User: The target is the Guanosine-3',5'-bis(diphosphate) 3'-pyrophosphohydrolase MESH1, and the starting design is a 63-residue minibinder.

Target: MAAYPQAALLHDTVEDTDTTLDEVELHFGAQVRRLVEEVTDDKTLPKLERKRQQVEQAPHSSPGAKLVKLADKLHNLRDLNRCTPKGWSEHRVQEYFEWAAQVVKGLQGTNQQLEEALKQLFEERGLTL

Starting design: GELSEEEIVELILEAIDIMDSDDEEEKERFFRYLLNKAKEGNYEYAIVILVVFIKVKRRGKFD

Folding the sequences together gives this model.
């Protein structure tokens, strides 16, 4: 089993290269390639623009991509609650939650279990979806 | 194998818990299992794998 190299291939395509996407398609098929494309940020853009695009693109994501994005936000927000990153103020934590809520608003209607978990995290910080 | 949406979500939640554990051998076995299922054409497992690898790539960093 070549799990490590092929898992690394999926991991590396988060960097979003056409050559790497062709390899993903070869090994996993066109549907997985499209999923990877949907969940990979354009690293040529500044951070603020990448975050703005996540909000704008969320409602237009395929069902699989919406599940990945919901899970990603759930995990990140739980991590943030568990341990504040070094150098972050509470204001910065709150801003991250506010941005994440905007992304998740565009993902609603996808999966009740993930959305309810996120809703509880947002409510703890005074946010409503 | 087909997975229901509920089964996909349970795997996602399990993956998140495993990513946070200290048991590196369990992590390896679990993620090897997911990868093999995805290579067999089970698209649902690719969803779970991407959840894992997006988080690993960040290594605790936040946008």
């Amino acid at each position: 089993m070549a799990a490590y190299p092929q898992a690394a291939l999926l991991h590396d395509t988060v960097e979003d290269t056409d050559t790497t996407l062709d390899e993903v398609e070869l090994h996993f098929g066109a549907q997985v390639r499209r999923l990877v494309e949907e969940v990979t940020d354009d690293k040529t853009l500044p951070k603020l623009e990448r975050k703005r695009q996540q909000v704008e693109q969320a409602p237009h994501s395929s069902p699989g991509a919406k599940l990945v994005k919901l899970a990603d936000k759930l995990h990140n927000l739980r991590d943030l609650n568990r341990c504040t990153p070094k150098g972050w103020s509470e204001h910065r934590v709150q801003e991250y939650f506010e941005w994440a809520a905007q992304v998740v608003k565009g993902l609603q209607g996808t999966n009740q279990q993930l959305e309810e978990a996120l809703k509880q995290l947002f409510e703890e910080r005074g946010l409503t979806l | 194998g087909e997975l229901s949406e509920e089964e996909i979500v349970e795997l996602i939640l399990e993956a998140i818990d495993i990513m946070d554990s200290d048991d590196e051998e369990e992590k390896e076995r679990f993620f090897r299992y997911l990868l093999n299922k995805a290579k067999e054409g089970n698209y649902e497992y690719a969803i779970v794998i991407l959840v894992v690898f997006i988080k690993v790539k960040r290594r605790g960093k936040f946008d």

How does the binder sit?

Reply: Its helix 3 lies along a largely hydrophobic surface that includes target L10, V32, L35, V36 and V68. Helix 1 reaches target H75, Q113 and L114, helix 2 covers target A3, Q6 and F28, and the tail puts binder F62 beside target W88 and Y96. All structures and outcomes here are computed, with no experiment behind them.

User: With that as the parent, what do I47Y and F53M in helix 3 do?

Reply: They are predicted to be very harmful. Tyrosine at 47 trades target L67 for L35, while methionine at 53 keeps target L10 but loses A7 and H11. Binder E5 also loses its hydrogen bond to target N111, so the whole binder may shift.

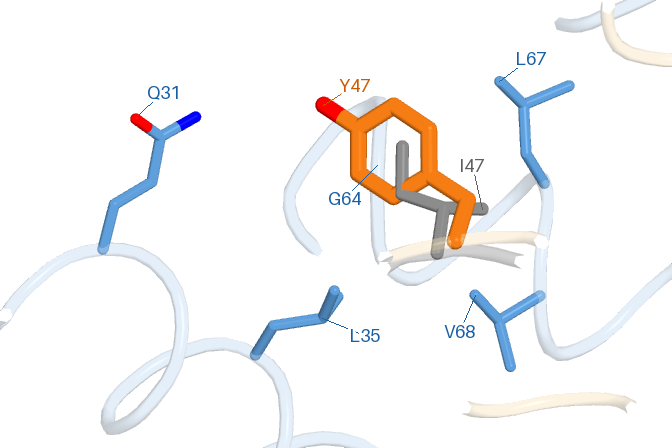
I47Y near target L35, G64, L67 and V68, with the old side chain gray, the new one orange and target residues blue. The close-ups each come from a single predicted structure, whose polar contacts are dashed; the discussion ignores those that don't recur across predictions.

User: What about L13R in helix 1 with N36D in helix 2?

Reply: This pair is also predicted to be very harmful. Binder L13 only grazes target L74, R78, Q113 and L114, and binder N36 has no consistent partner. The mutant cannot be placed reliably, so repulsion between the new arginine and target R78 is only a guess.

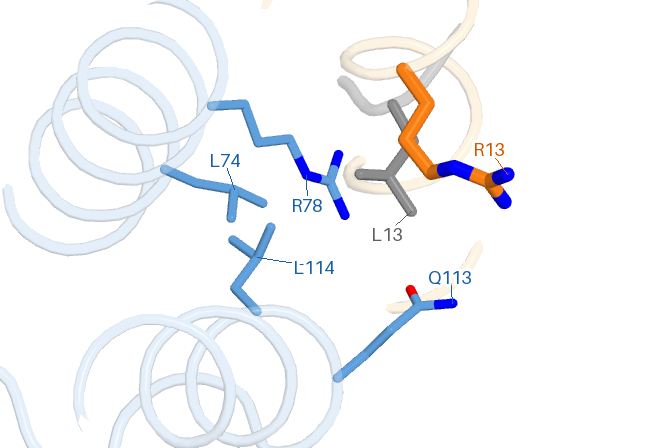
L13R with target L74, R78, Q113 and L114.

User: And L35S in helix 2 together with F53L?

Reply: The prediction is that they are harmful. Binder L35 rests against target A3, Q6, A7 and F28, whereas serine merely brushes Q6 and A7. Leucine at 53 retains target L10 and H11 but loses A7. Both mutations shrink a hydrophobic side chain, probably leaving this patch less well covered.

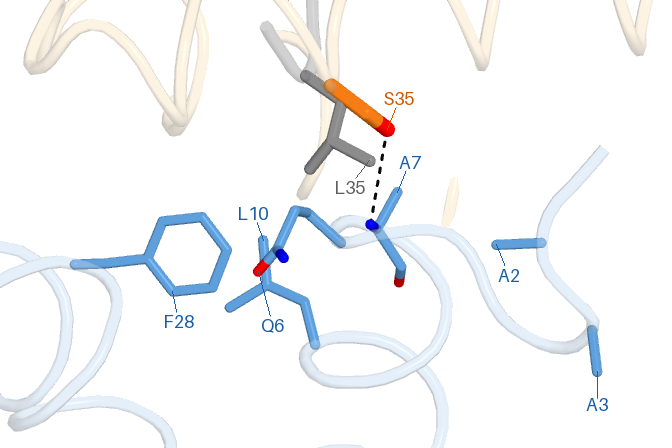
L35S with target A3, Q6, A7 and F28.

User: How does a design with L13I and, in helix 3, K55L fare?

Reply: That combination is predicted to be harmful. Isoleucine at 13 makes firmer contact with target Q113. Leucine at 55 still meets target H75 but cannot keep lysine's salt bridge to target D79. Losing that charge may matter, though neither mutation is seen alone.

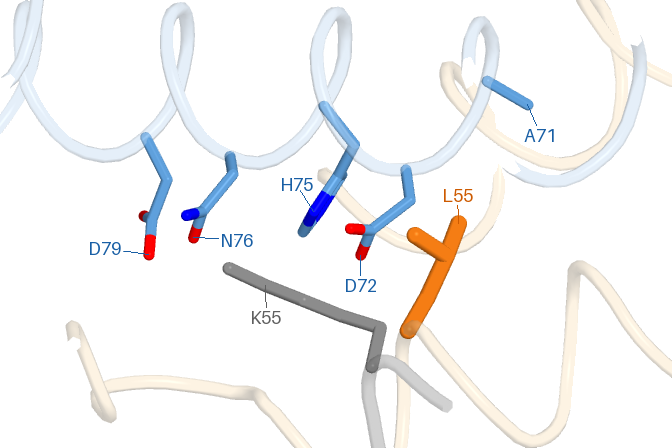
K55L with target D72, H75 and D79.

User: What happens with L50I in helix 3 and F62Y in the tail?

Reply: They are predicted to be helpful, and both enter the parent. Isoleucine at 50 touches the same target L35, V36 and V68 as leucine. Tyrosine keeps the ring's neighbours and adds a hydrogen bond to target D79, while its backbone bonds to target K47. Binder K55 also gains a salt bridge to target D72. A hydroxyl plausibly suits this partly polar pocket, but the credit belongs to the pair.

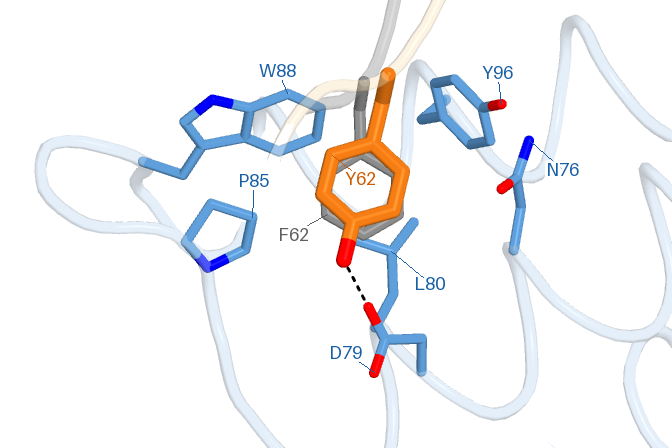
F62Y among target N76, D79, L80, P85, W88 and Y96.

User: On this parent, what about V9Q in helix 1 and E28K in helix 2?

Reply: These are predicted to be very harmful. Glutamine keeps valine's contacts with target Q113 and L114, reaches N111 and hydrogen bonds to Q113. Lysine at 28, however, gives up glutamate's hydrogen bonds to the backbone of target A3 and Y4. The charge reversal or the burial of a polar amide could be responsible.

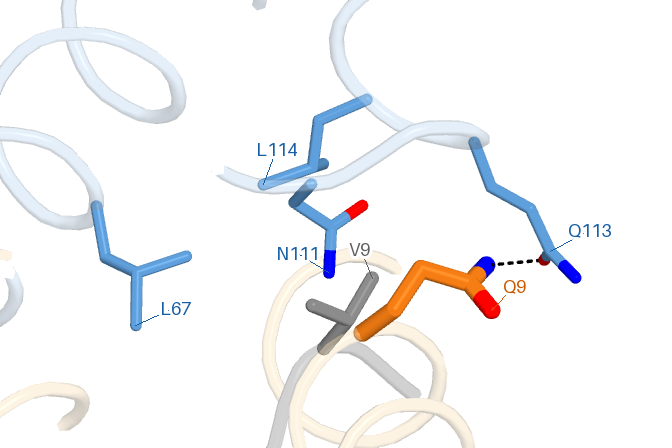
V9Q with target N111, Q113 and L114.

User: What do F53H and R58L, both in helix 3, do?

Reply: They come out as harmful in the prediction. Histidine bonds to the backbone of target H11 and touches A8, but leaves target A7 and L10. Leucine at 58 removes a salt bridge to target D72, and the tail loses hydrogen bonds to target K47, K51 and Q54. The new bond apparently cannot make up for this.

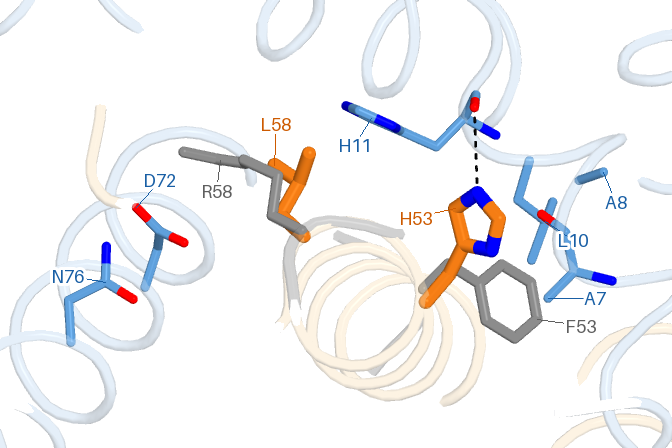
F53H and R58L with target A7, A8, L10, H11 and D72.

User: And E28L with K55R?

Reply: These are predicted to be harmless but no improvement, so the parent stays. Leucine replaces the hydrogen bonds at 28 with nonpolar contact to target M1 and Y4. Arginine hydrogen bonds to target H75 but drops lysine's links to target D72 and N76. The exchanges may roughly cancel.

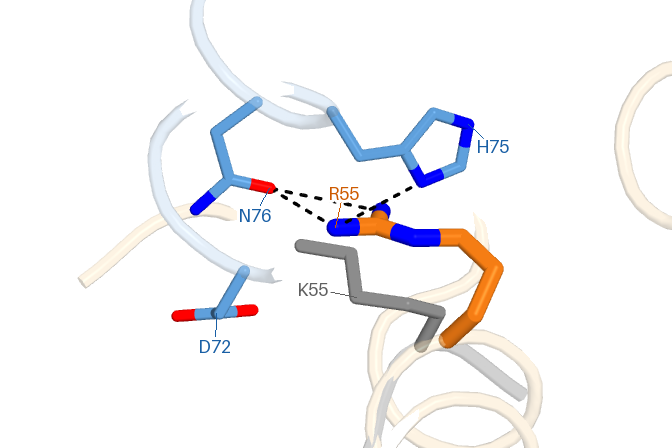
K55R with target D72, H75 and N76.

User: What if R58G is paired with D63S at the end of the tail?

Reply: The predicted effect is neutral, and neither is kept. Glycine loses the salt bridge to target D72. Serine gives up hydrogen bonds to target K51 and Q54, but also takes a negative charge away from target D41 and D72, which may offset the losses.

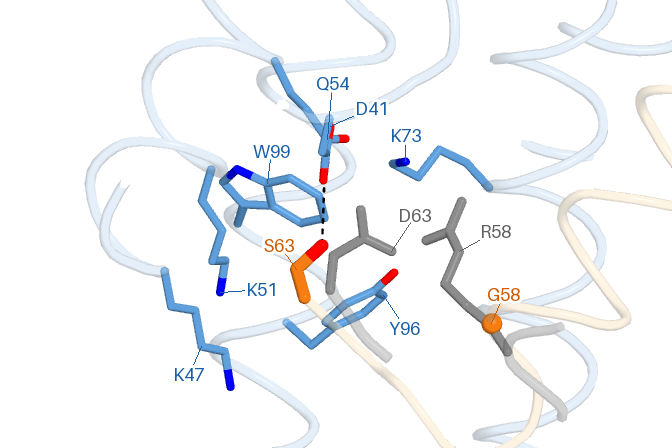
D63S and R58G with target D41, K47, K51, Q54 and W99.

User: How about the helix 3 neighbours I54R and K55V?

Reply: They are predicted to be harmless, with no gain to carry forward. Binder I54 simply touches target V39, while arginine bonds to that residue's backbone and forms a salt bridge with target D72. Valine at 55 keeps target H75 but loses D72 and N76. In effect, the bridge moves from one binder position to the next.

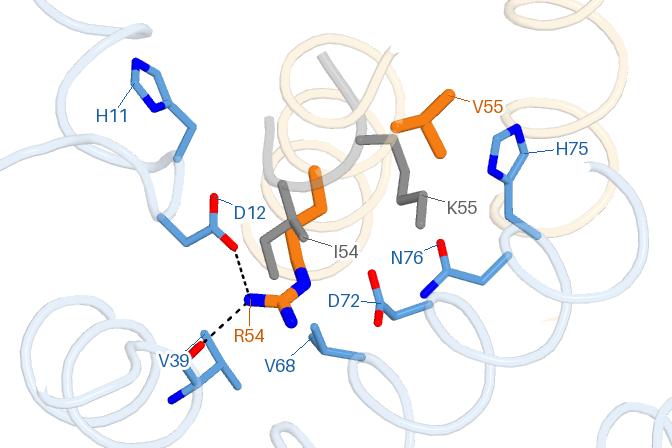
I54R and K55V with target V39, D72, H75 and N76.

User: What do V9A and L13I do in helix 1?

Reply: Together they are predicted to be helpful, and this design becomes the parent. Alanine still meets target Q113 and L114, and residue 13 shifts from target Q113 to L114. Binder E5 gains hydrogen bonds with target N111 and Q112. A smaller residue at 9 may let the helix settle against this loop, although its share cannot be separated from that of L13I.

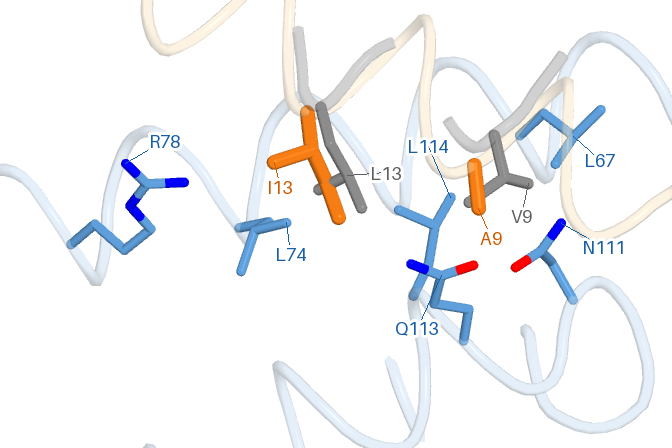
V9A and L13I with target N111, Q113 and L114.

User: And E28D with R32K in helix 2?

Reply: Predicted binding is about unchanged, so they count as harmless and are not adopted. Both keep their charge but become shorter. Residue 28 lets go of target A2, A3 and Y4, and residue 32 of target A3, suggesting that these edge contacts contribute little.

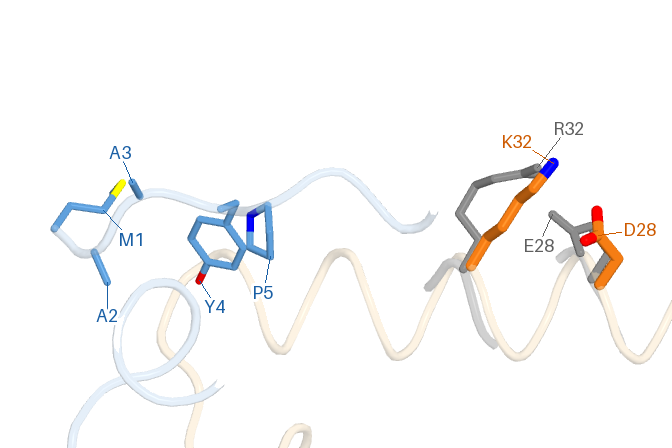
E28D and R32K with target A2, A3 and Y4.

User: What about E5T, early in helix 1, with R58K?

Reply: This pair is predicted to be harmful. Threonine keeps the contacts with target N111 but loses the hydrogen bond to the backbone of target Q112. Binder R58 pairs with target D41 in this parent, while lysine finds no lasting partner. Shorter reach at either position could explain it.

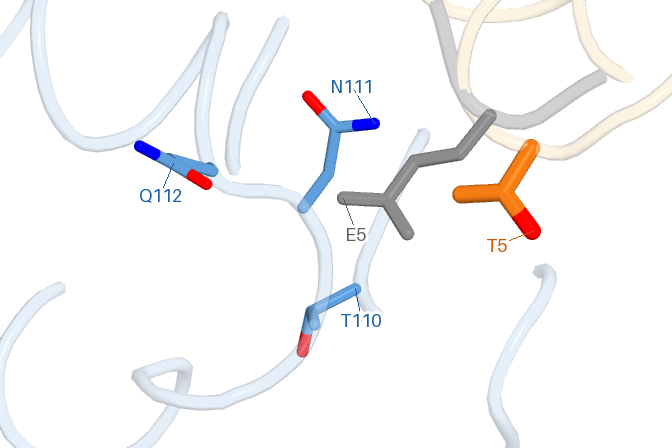
E5T with target T110, N111 and Q112.

User: How does E6Q in helix 1 do alongside R32K?

Reply: It is predicted to be a harmless combination that leaves the parent in place. Residue 6 only skims target Q113 in either form. Lysine at 32 loosens the contact with target A3, and binder E28 loses its bonds to the target backbone, again at little apparent cost.

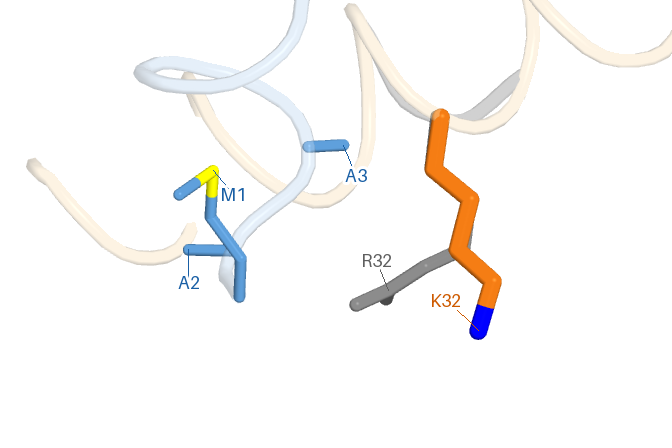
R32K with target M1, A2 and A3.

User: What happens with I12V in helix 1 and F53Y?

Reply: A harmful effect is predicted. Valine preserves the contacts with target A71 and L114. Tyrosine, though, loses phenylalanine's seat on target A7, L10 and H11 and only grazes L10 and V14, while binder K57 loses a salt bridge to target D12. The contacts point to a poorly accommodated hydroxyl, without ruling out a cost from I12V.

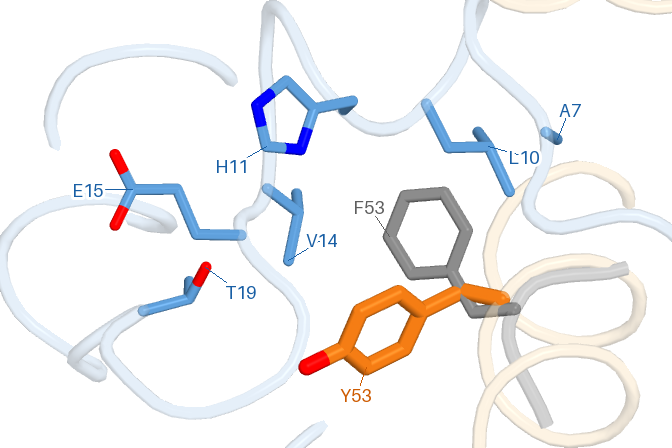
F53Y with target A7, L10, H11 and V14.

User: And E6D with F31W in helix 2?

Reply: They are predicted to be harmful. Residue 6 remains at the fringe of target Q113. Tryptophan keeps target Y4 and exchanges A3 for A7, and binder I8 parts from target L67. These modest changes do not clearly explain the result.

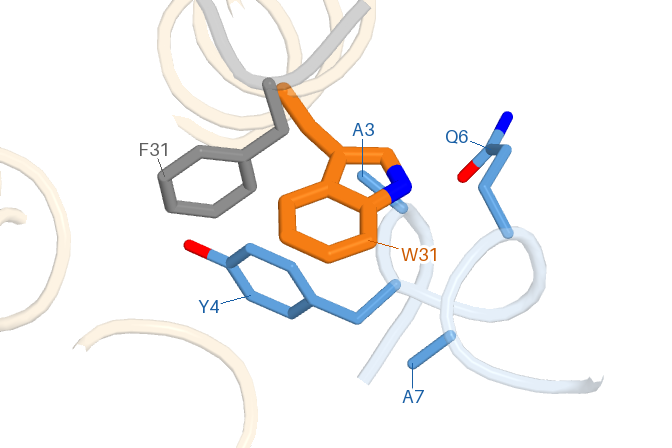
F31W with target A3, Y4 and A7.

User: What about F31I with I54R?

Reply: These mutations are predicted to be helpful, and both are kept. Isoleucine at 31 holds target Y4 but releases A3. Arginine retains the contact with target V39, bonds to its backbone, lies along target V68 and forms a salt bridge with target D72. Unlike in the earlier I54R design, binder K55 is present, and it gains a bridge to target D79. Adjacent positive charges may suit this acidic patch, though F31I and the helix 1 mutations also distinguish the two designs.

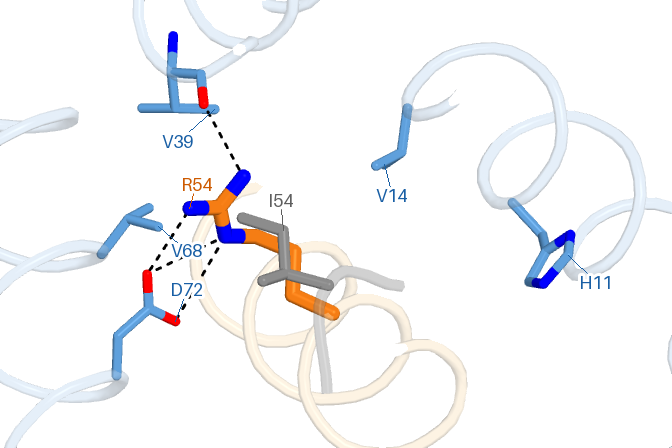
I54R with target V39, V68 and D72.

User: Which design is best overall?

Reply: The one carrying V9A, L13I, F31I, L50I, I54R and F62Y. Its interface is modelled with confidence and is predicted to be far better than that of the starting design.

Final design: GELSEEEIAELIIEAIDIMDSDDEEEKERFIRYLLNKAKEGNYEYAIVIIVVFRKVKRRGKYD

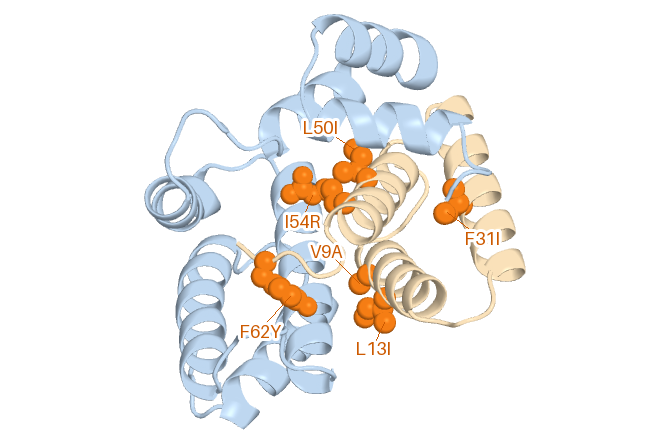
The final complex, with the target pale blue, the binder pale orange and the side chains that differ from the start as orange spheres.

User: So what does this target want from a binder?

Reply: The predictions favor a hydrophobic face on helix 3, with binder I47, I50 and V51 against target L35, V36, L67 and V68. They also favor phenylalanine at 53 beside target A7 and L10, and leucine at 35 against target F28. Next to that core, they favor binder R54 and K55 facing target D72 and D79, and tyrosine at 62 near target W88 and Y96. Along the target's N111 to L114 stretch, the preferred binder set is glutamate at 5, a small residue at 9 and isoleucine at 13.

Every design that replaces binder F53 is predicted to be worse, as are those with a bulky ring at 47, tryptophan at 31, serine at 35, threonine at 5, glutamine at 9 or arginine at 13. Binder positions 32 and 63 look more tolerant, and so does 28, except possibly for lysine. Because the mutations come in pairs, each of these single-position preferences is an inference.